# Side-chain swaps in a minibinder against a Pedobacter protein

The target is an N-acetyltransferase domain-containing protein from an unclassified Pedobacter.

Target sequence: MYIIRRATIDDVEAIRNIAEKAWLTGHFNSRERQHALLTLEQVYSAEEIKVLLQGKVQCFLLIEDTLQPVGFISWSVEPLAFFIHQTYCLPSTQGKGYVSLLINEVLRIAAQEGKKIVDLKISSTQVNFKYYFNLGFELVTDGIIKRSDKSPAEFLFRRHLP

Starting minibinder: MTRIARIVAEIAERLAELLRRDPRLTVTISAAMDIAVVAVRDERGDTDFALIQQDPDDPDGVVLQHDDNEELGRLAERARDEVLREAGL

Predicted complex (target, then binder):
């Protein structure tokens, strides 16, 4: 049984723990895992999450399974769009559809707030593109981002709202 | 643009050309540097994809990843093989 709720400052450690566990068990080999940990610590430390929440820079939802936080999604708000930044669920929840539940809830909120689009970026290393296509996102032509030869490519996906 | 980046882009365009022979399909390409994605949507809204990138173990090679779609996979392999052959690789 699951519950989706807004995160508060009391959830910072749960969010950090979910991100770390989900990030490390993905598609990384040992070298990629080490780089991913350094990146995660640089851009997604507990202090950074706290700043995002306290400053209302990003909105967060948690999904709880049996009273335990097991996933989260974060997004920022623009006048006509949401931009989803992070979507992670614990590996132990694979097959339960929790990522789609979180994304669908963000889509519902975006529609309620009169947004026209919801965007996200999907890494070439950890992406099941089919999953996002099934949620109604489309690949954006020329929307690929590759910051260097050493970084993974990121692909821009867009969902249009009625 | 490097030689391999051009080849990857050409494979993506060739795959899109093969897919577009069926006018019921909608094909989208996103490509940069040594990587490209070709997404194809059918009339039902089902979307599949092929990912095309440089083979990390062969500087003149290309690796394909694709959805569990046999026709897409076959056309992607055909596109790769044709472009590589034309490039003398």
């Amino acid at each position: 049984m699951y519950i989706i709720r807004r995160a508060t400052i009391d959830d910072v450690e749960a969010i950090r723990n979910i991100a770390e566990k989900a990030w490390l068990t993905g598609h990384f080999n040992s070298r990629e895992r080490q780089h991913a940990l350094l990146t995660l610590e640089q851009v997604y430390s507990a202090e950074e999450i706290k700043v995002l929440l306290q400053g209302k820079v990003q909105c967060f939802l948690l999904i709880e399974d049996t009273l335990q936080p097991v996933g989260f999604i974060s997004w920022s708000v623009e006048p006509l769009a949401f931009f989803i930044h992070q979507t992670y669920c614990l590996p132990s929840t694979q097959g339960k559809g929790y990522v789609s539940l979180l994304i669908n809830e963000v889509l519902r909120i975006a529609a309620q707030e009169g947004k026209k689009i919801v965007d996200l970026k999907i890494s070439s290393t950890q992406v099941n593109f089919k999953y996002y296509f099934n949620l109604g996102f489309e690949l954006v032509t020329d929307g690929i981002i590759k910051r260097s030869d050493k970084s993974p490519a990121e692909f821009l996906f867009r969902r249009h709202l009625p | 643009m490097t030689r391999i980046a051009r080849i990857v882009a050409e494979i993506a365009e060739r795959l899109a050309e093969l897919l577009r022979r069926d006018p019921r399909l909608t094909v989208t390409i996103s490509a940069a540097m040594d990587i490209a994605v070709v997404a194809v949507r059918d009339e039902r809204g089902d979307t599949d994809f092929a990912l095309i990138q440089q083979d990390p173990d062969d500087p003149d090679g290309v690796v394909l990843q694709h959805d569990d779609n046999e026709e897409l996979g076959r056309l992607a392999e055909r596109a790769r093989d044709e472009v590589l052959r034309e490039a003398g690789l």

All structures and effects on binding described here come from computation, and none has been measured.

## Mutant 1

The starting design is the first baseline. Its D48 forms a salt bridge with the target's K130. What does D48H do?

Prediction: The swap is neutral, and the baseline stays. H48 only grazes K130, which suggests that the salt bridge contributes little.

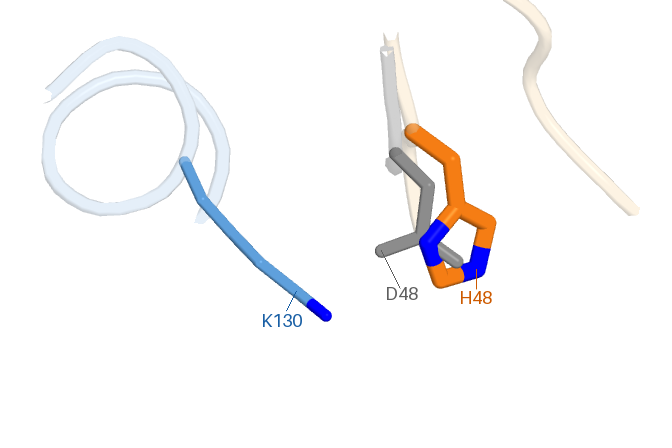
D48H beside the target's K130, with the old side chain gray, the new one orange and target residues blue. Only one of the repeated predictions is pictured each time, with dashes for its possible hydrogen bonds; the discussion ignores those that don't recur across predictions.

## Mutant 2

Binder R41 packs against and pairs with the target's E138, while binder F49 rests on the target's F129 and F133. How does R41D + F49M fare?

Prediction: Computed binding drops sharply, and no reliable bound structure emerges. Aspartate may repel E138, and methionine may cover the aromatic patch less well, but the two effects cannot be separated.

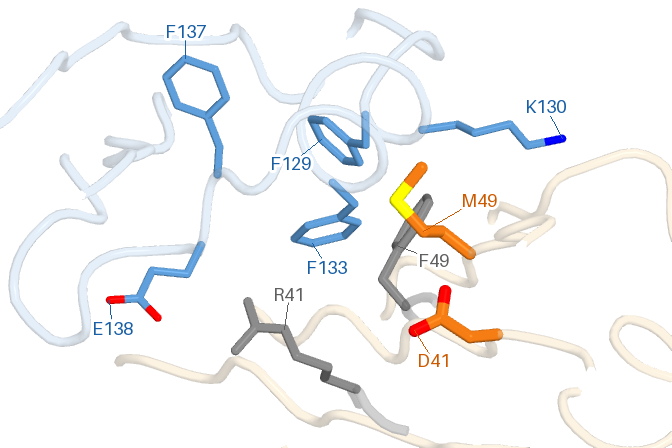
R41D + F49M, with target residues F129, F133 and E138.

## Mutant 3

Binder A39, in the second strand, lies against the target's F133 and L139. What follows from A39Y?

Prediction: The mutant is predicted to bind worse, and its placement on the target is uncertain. A tyrosine ring is probably too large for the space alanine occupies.

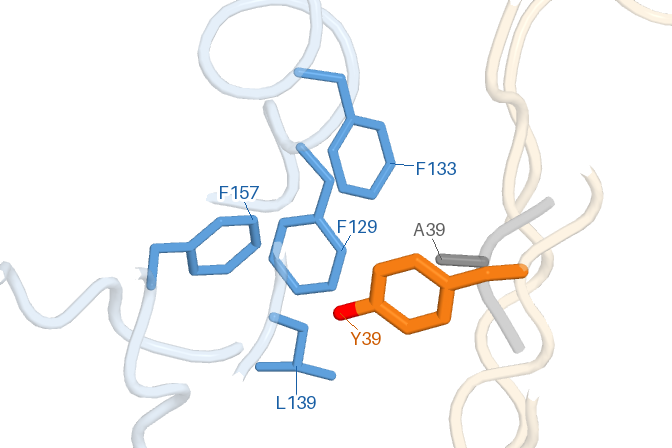
A39Y among target residues F129, F133, L139 and F157.

## Mutant 4

In the binder's third strand, T47 makes a backbone hydrogen bond to the target's K130 and packs against its F133. What is the effect of T47Q?

Prediction: Predicted affinity rises, and this mutant becomes the baseline. Q47 keeps both contacts and adds a hydrogen bond to the backbone of target F137, while binder I35 gains contact with target K146. Glutamine's longer side chain likely brings its amide to a partner beyond threonine's reach.

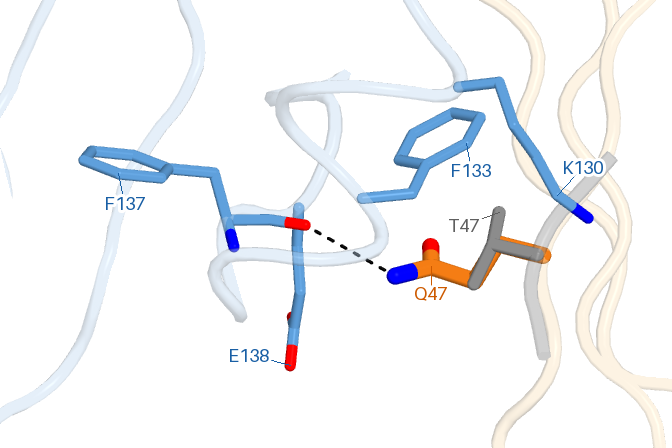
T47Q, with target residues K130, F133, F137 and E138.

## Mutant 5

The baseline's S30, in the first strand, sits against the target's L139 and F155. How does S30R change binding?

Prediction: Computed binding goes down. R30 touches L139 but not F155. Binder D46 gains a salt bridge to target K130 and binder V37 reaches target I144, but the binder-to-target contacts I35–K146 and A39–L139 disappear, along with Q47's backbone bond to K130. The long side chain seems to shift the binder's seating.

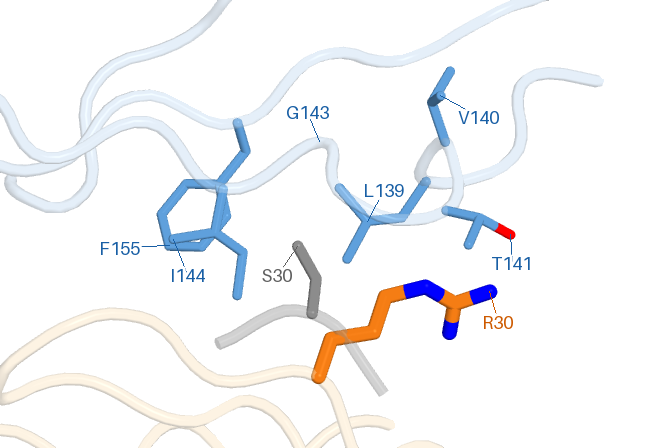
S30R near target residues L139, T141, I144 and F155.

## Mutant 6

Binder D48 still pairs with the target's K130. What happens with D48Y?

Prediction: Predicted affinity is essentially unchanged, so the swap is not kept. Y48 just brushes the target's K130 and F133, and binder Q47 picks up contact with target E138. As with histidine, the charge here appears dispensable.

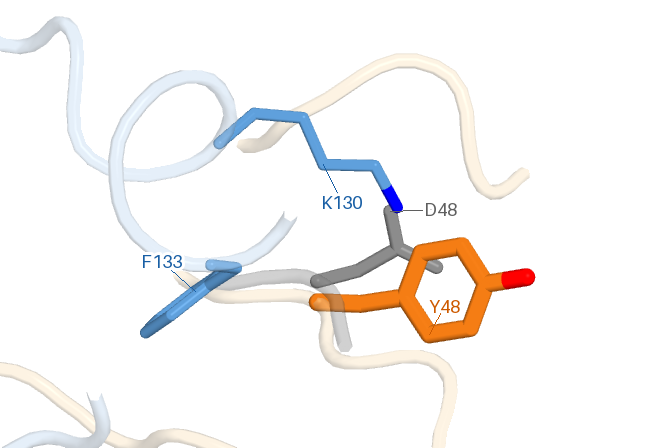
D48Y beside the target's K130 and F133.

## Mutant 7

Binder L51, in the third strand, packs against the target's F155. What does L51F do?

Prediction: The swap is strongly deleterious, leaving no dependable model of the complex. Both residues are hydrophobic, so shape is the likely cause: a rigid ring may not fit where branched leucine does.

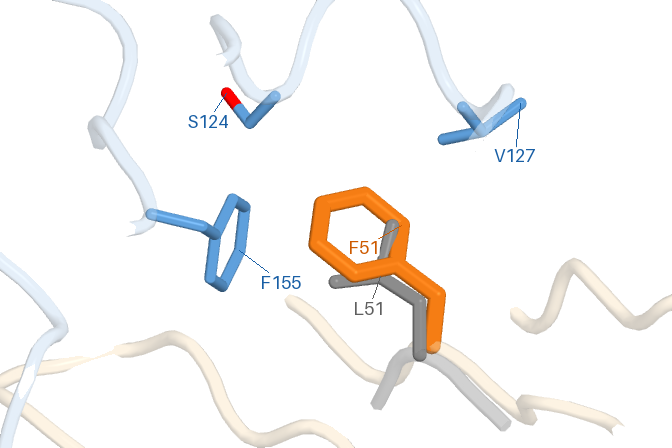
L51F, with target residues S124, V127 and F155.

## Mutant 8

D34, in a binder loop, forms a salt bridge with the target's K146 in the baseline. How does D34W fare?

Prediction: This mutant is predicted to bind far worse, and how it would dock is unclear. Tryptophan cannot supply the negative charge, and its bulk may also disturb the short loop.

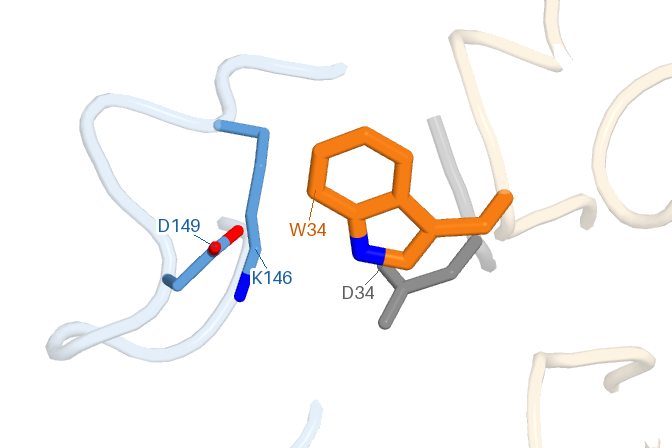
D34W near the target's K146 and D149.

## Mutant 9

Binder S30 lies against the target's L139 and F155. What is the effect of S30M?

Prediction: Predicted affinity falls. M30 keeps only L139. As with arginine, binder D46 pairs with target K130, while binder I35, A39 and Q47 lose the same contacts. Since charged and uncharged replacements behave alike, length is probably the problem.

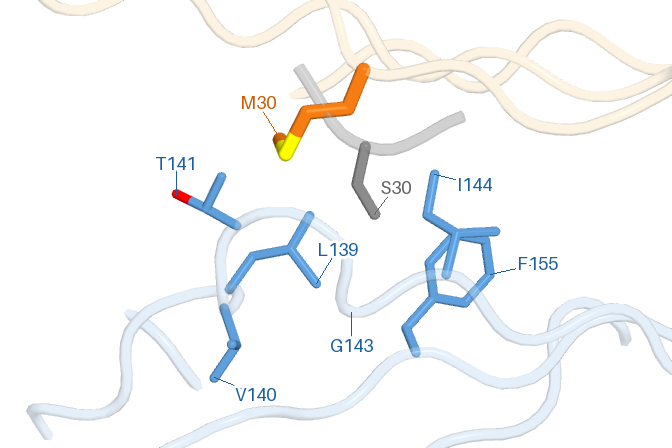
S30M near target residues L139, T141, I144 and F155.

## Mutant 10

Binder D48 pairs with the target's K130, whereas R80, in the binder's second helix, has no lasting contact with the target. What follows from D48H + R80Y?

Prediction: The pair is beneficial, and both swaps enter the baseline. H48 hydrogen-bonds to K130, Y80 makes no consistent target contact, and binder Q47 gains packing against target E138. D48H alone was predicted to be neutral, but that was before T47Q, so neither swap can take the credit. The contacts leave the gain largely unexplained.

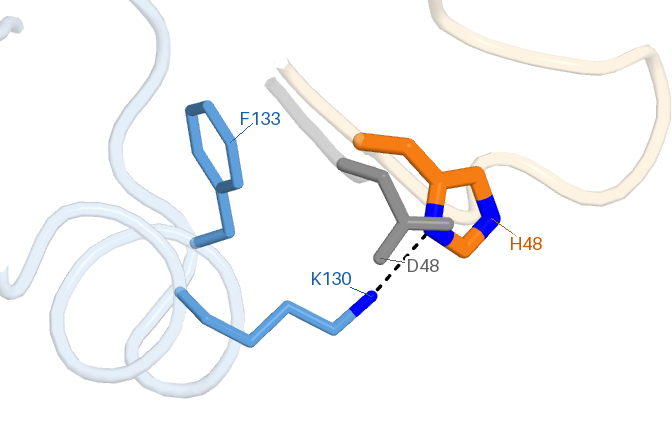
The D48H swap of this mutant, beside the target's K130 and F133.

## Mutant 11

Binder F49 now rests on the target's V127, F129 and F133. How does F49W change binding?

Prediction: Computed binding holds about level, and the baseline keeps phenylalanine. W49 touches the same residues. This hydrophobic patch apparently accepts a larger aromatic ring without rewarding it.

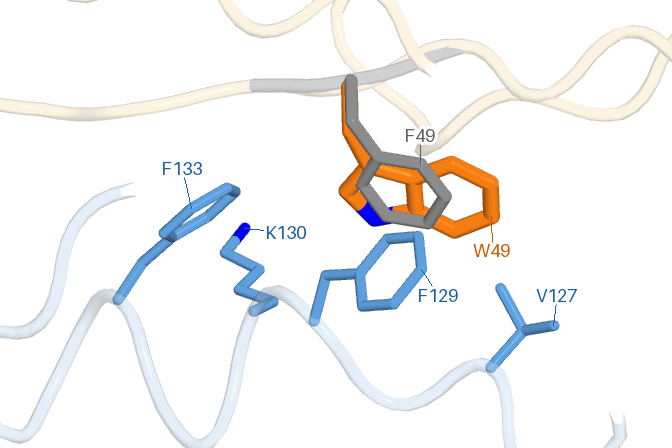
F49W, with target residues V127, F129 and F133.

## Mutant 12

In the current baseline, binder A39 packs against the target's L139. What does A39T do?

Prediction: The mutant is predicted to bind better and becomes the baseline. T39 still meets L139, but the surroundings rearrange. Binder S30 and V37 gain target I144, and binder D67 packs against target K130. Meanwhile, binder T28 and S30 leave L139, and binder I35 leaves target K146. A small branched side chain may adjust the fit where tyrosine would crowd it.

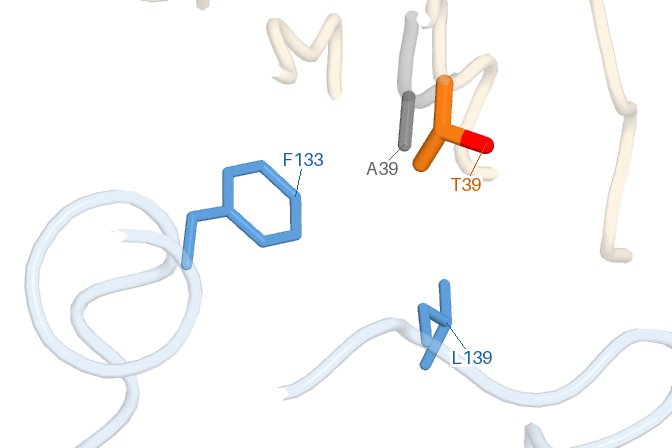
A39T beside the target's F133 and L139.

## Mutant 13

M33, in a binder loop, lies along the target's K146, S148 and D149. How does M33L fare?

Prediction: The swap is neutral and is not carried forward. L33 keeps K146 and S148 but misses D149. Target K130 also loses its backbone bond with binder Q47 and its contacts with binder D67. These losses cost little overall, suggesting that leucine is an adequate substitute.

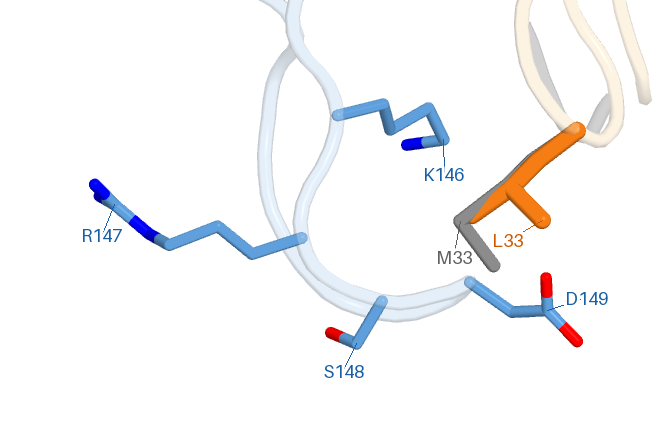
M33L along target residues K146, R147, S148 and D149.

## Mutant 14

Binder A32, at the end of the first strand, packs against the target's I144. What happens with A32D?

Prediction: Computed binding goes down. D32 still touches I144, but binder M33 loses the target's S148 and D149, and binder I35 loses its A153. New packing of binder F49 and L51 on target V127, and of L51 on target F155, does not compensate. A charge against hydrophobic isoleucine is probably unfavorable and may displace the adjoining loop.

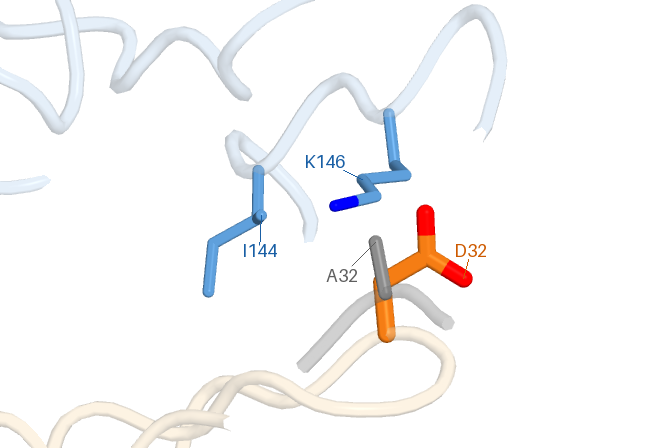
A32D beside the target's I144 and K146.

## Mutant 15

Binder A36, in the second strand, only skims the target's I144. What is the effect of A36I?

Prediction: Predicted affinity falls steeply. I36 makes no stable target contact. Binder S30 gains target T141, but binder D34 loses its salt bridge with target K146 and binder I35 loses target A153. Strand side chains alternate sides, so position 36 probably faces the binder's interior, where extra bulk could distort the binding surface.

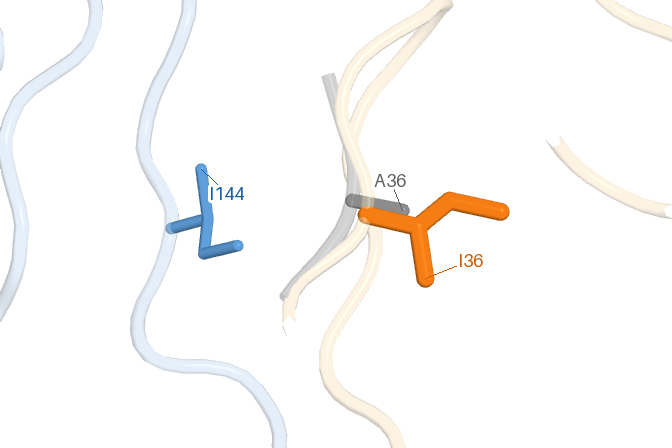
A36I near the target's I144.

## The final design

The best design overall is mutant 12, which carries A39T + T47Q + D48H + R80Y. It is predicted to bind far better than the starting design, and its interface is modelled with confidence.

Final minibinder: MTRIARIVAEIAERLAELLRRDPRLTVTISAAMDIAVVTVRDERGDQHFALIQQDPDDPDGVVLQHDDNEELGRLAERAYDEVLREAGL

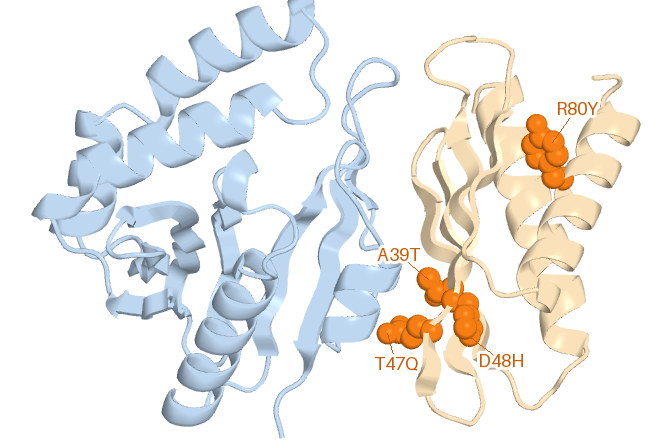
The final complex, with the target pale blue, the binder pale orange and side chains that differ from the start shown as orange spheres.

## What this target wants from a binder

The predictions favor a sheet of closely fitting side chains over the target's hydrophobic surface. Binder I35 covers target A153 and F155, and binder V37 meets target F129, L139, I144 and F155, although neither position was varied. An aromatic residue at binder position 49 suits target F129 and F133, with phenylalanine and tryptophan about equal. Small residues are favored at binder positions 30 and 32, against target I144, and threonine at 39, against target L139.

Around this core, the predictions favor polar partners. Glutamine at binder position 47 reaches the backbone of target F137. Binder D34, R41 and D67 pair with target K146, E138 and K130, respectively, though the value of each charge is not isolated. Binder position 33 accepts methionine or leucine, and 48 tolerates aspartate, histidine or tyrosine. H48 and Y80 are supported only as a pair, and neither holds a steady target contact in the final model.

The predictions argue against long side chains at binder position 30, aspartate at 32, tryptophan at 34, isoleucine at 36, tyrosine at 39, phenylalanine at 51 and the combination R41D + F49M. Most of these add bulk, whereas the single swaps predicted to help are modest extensions.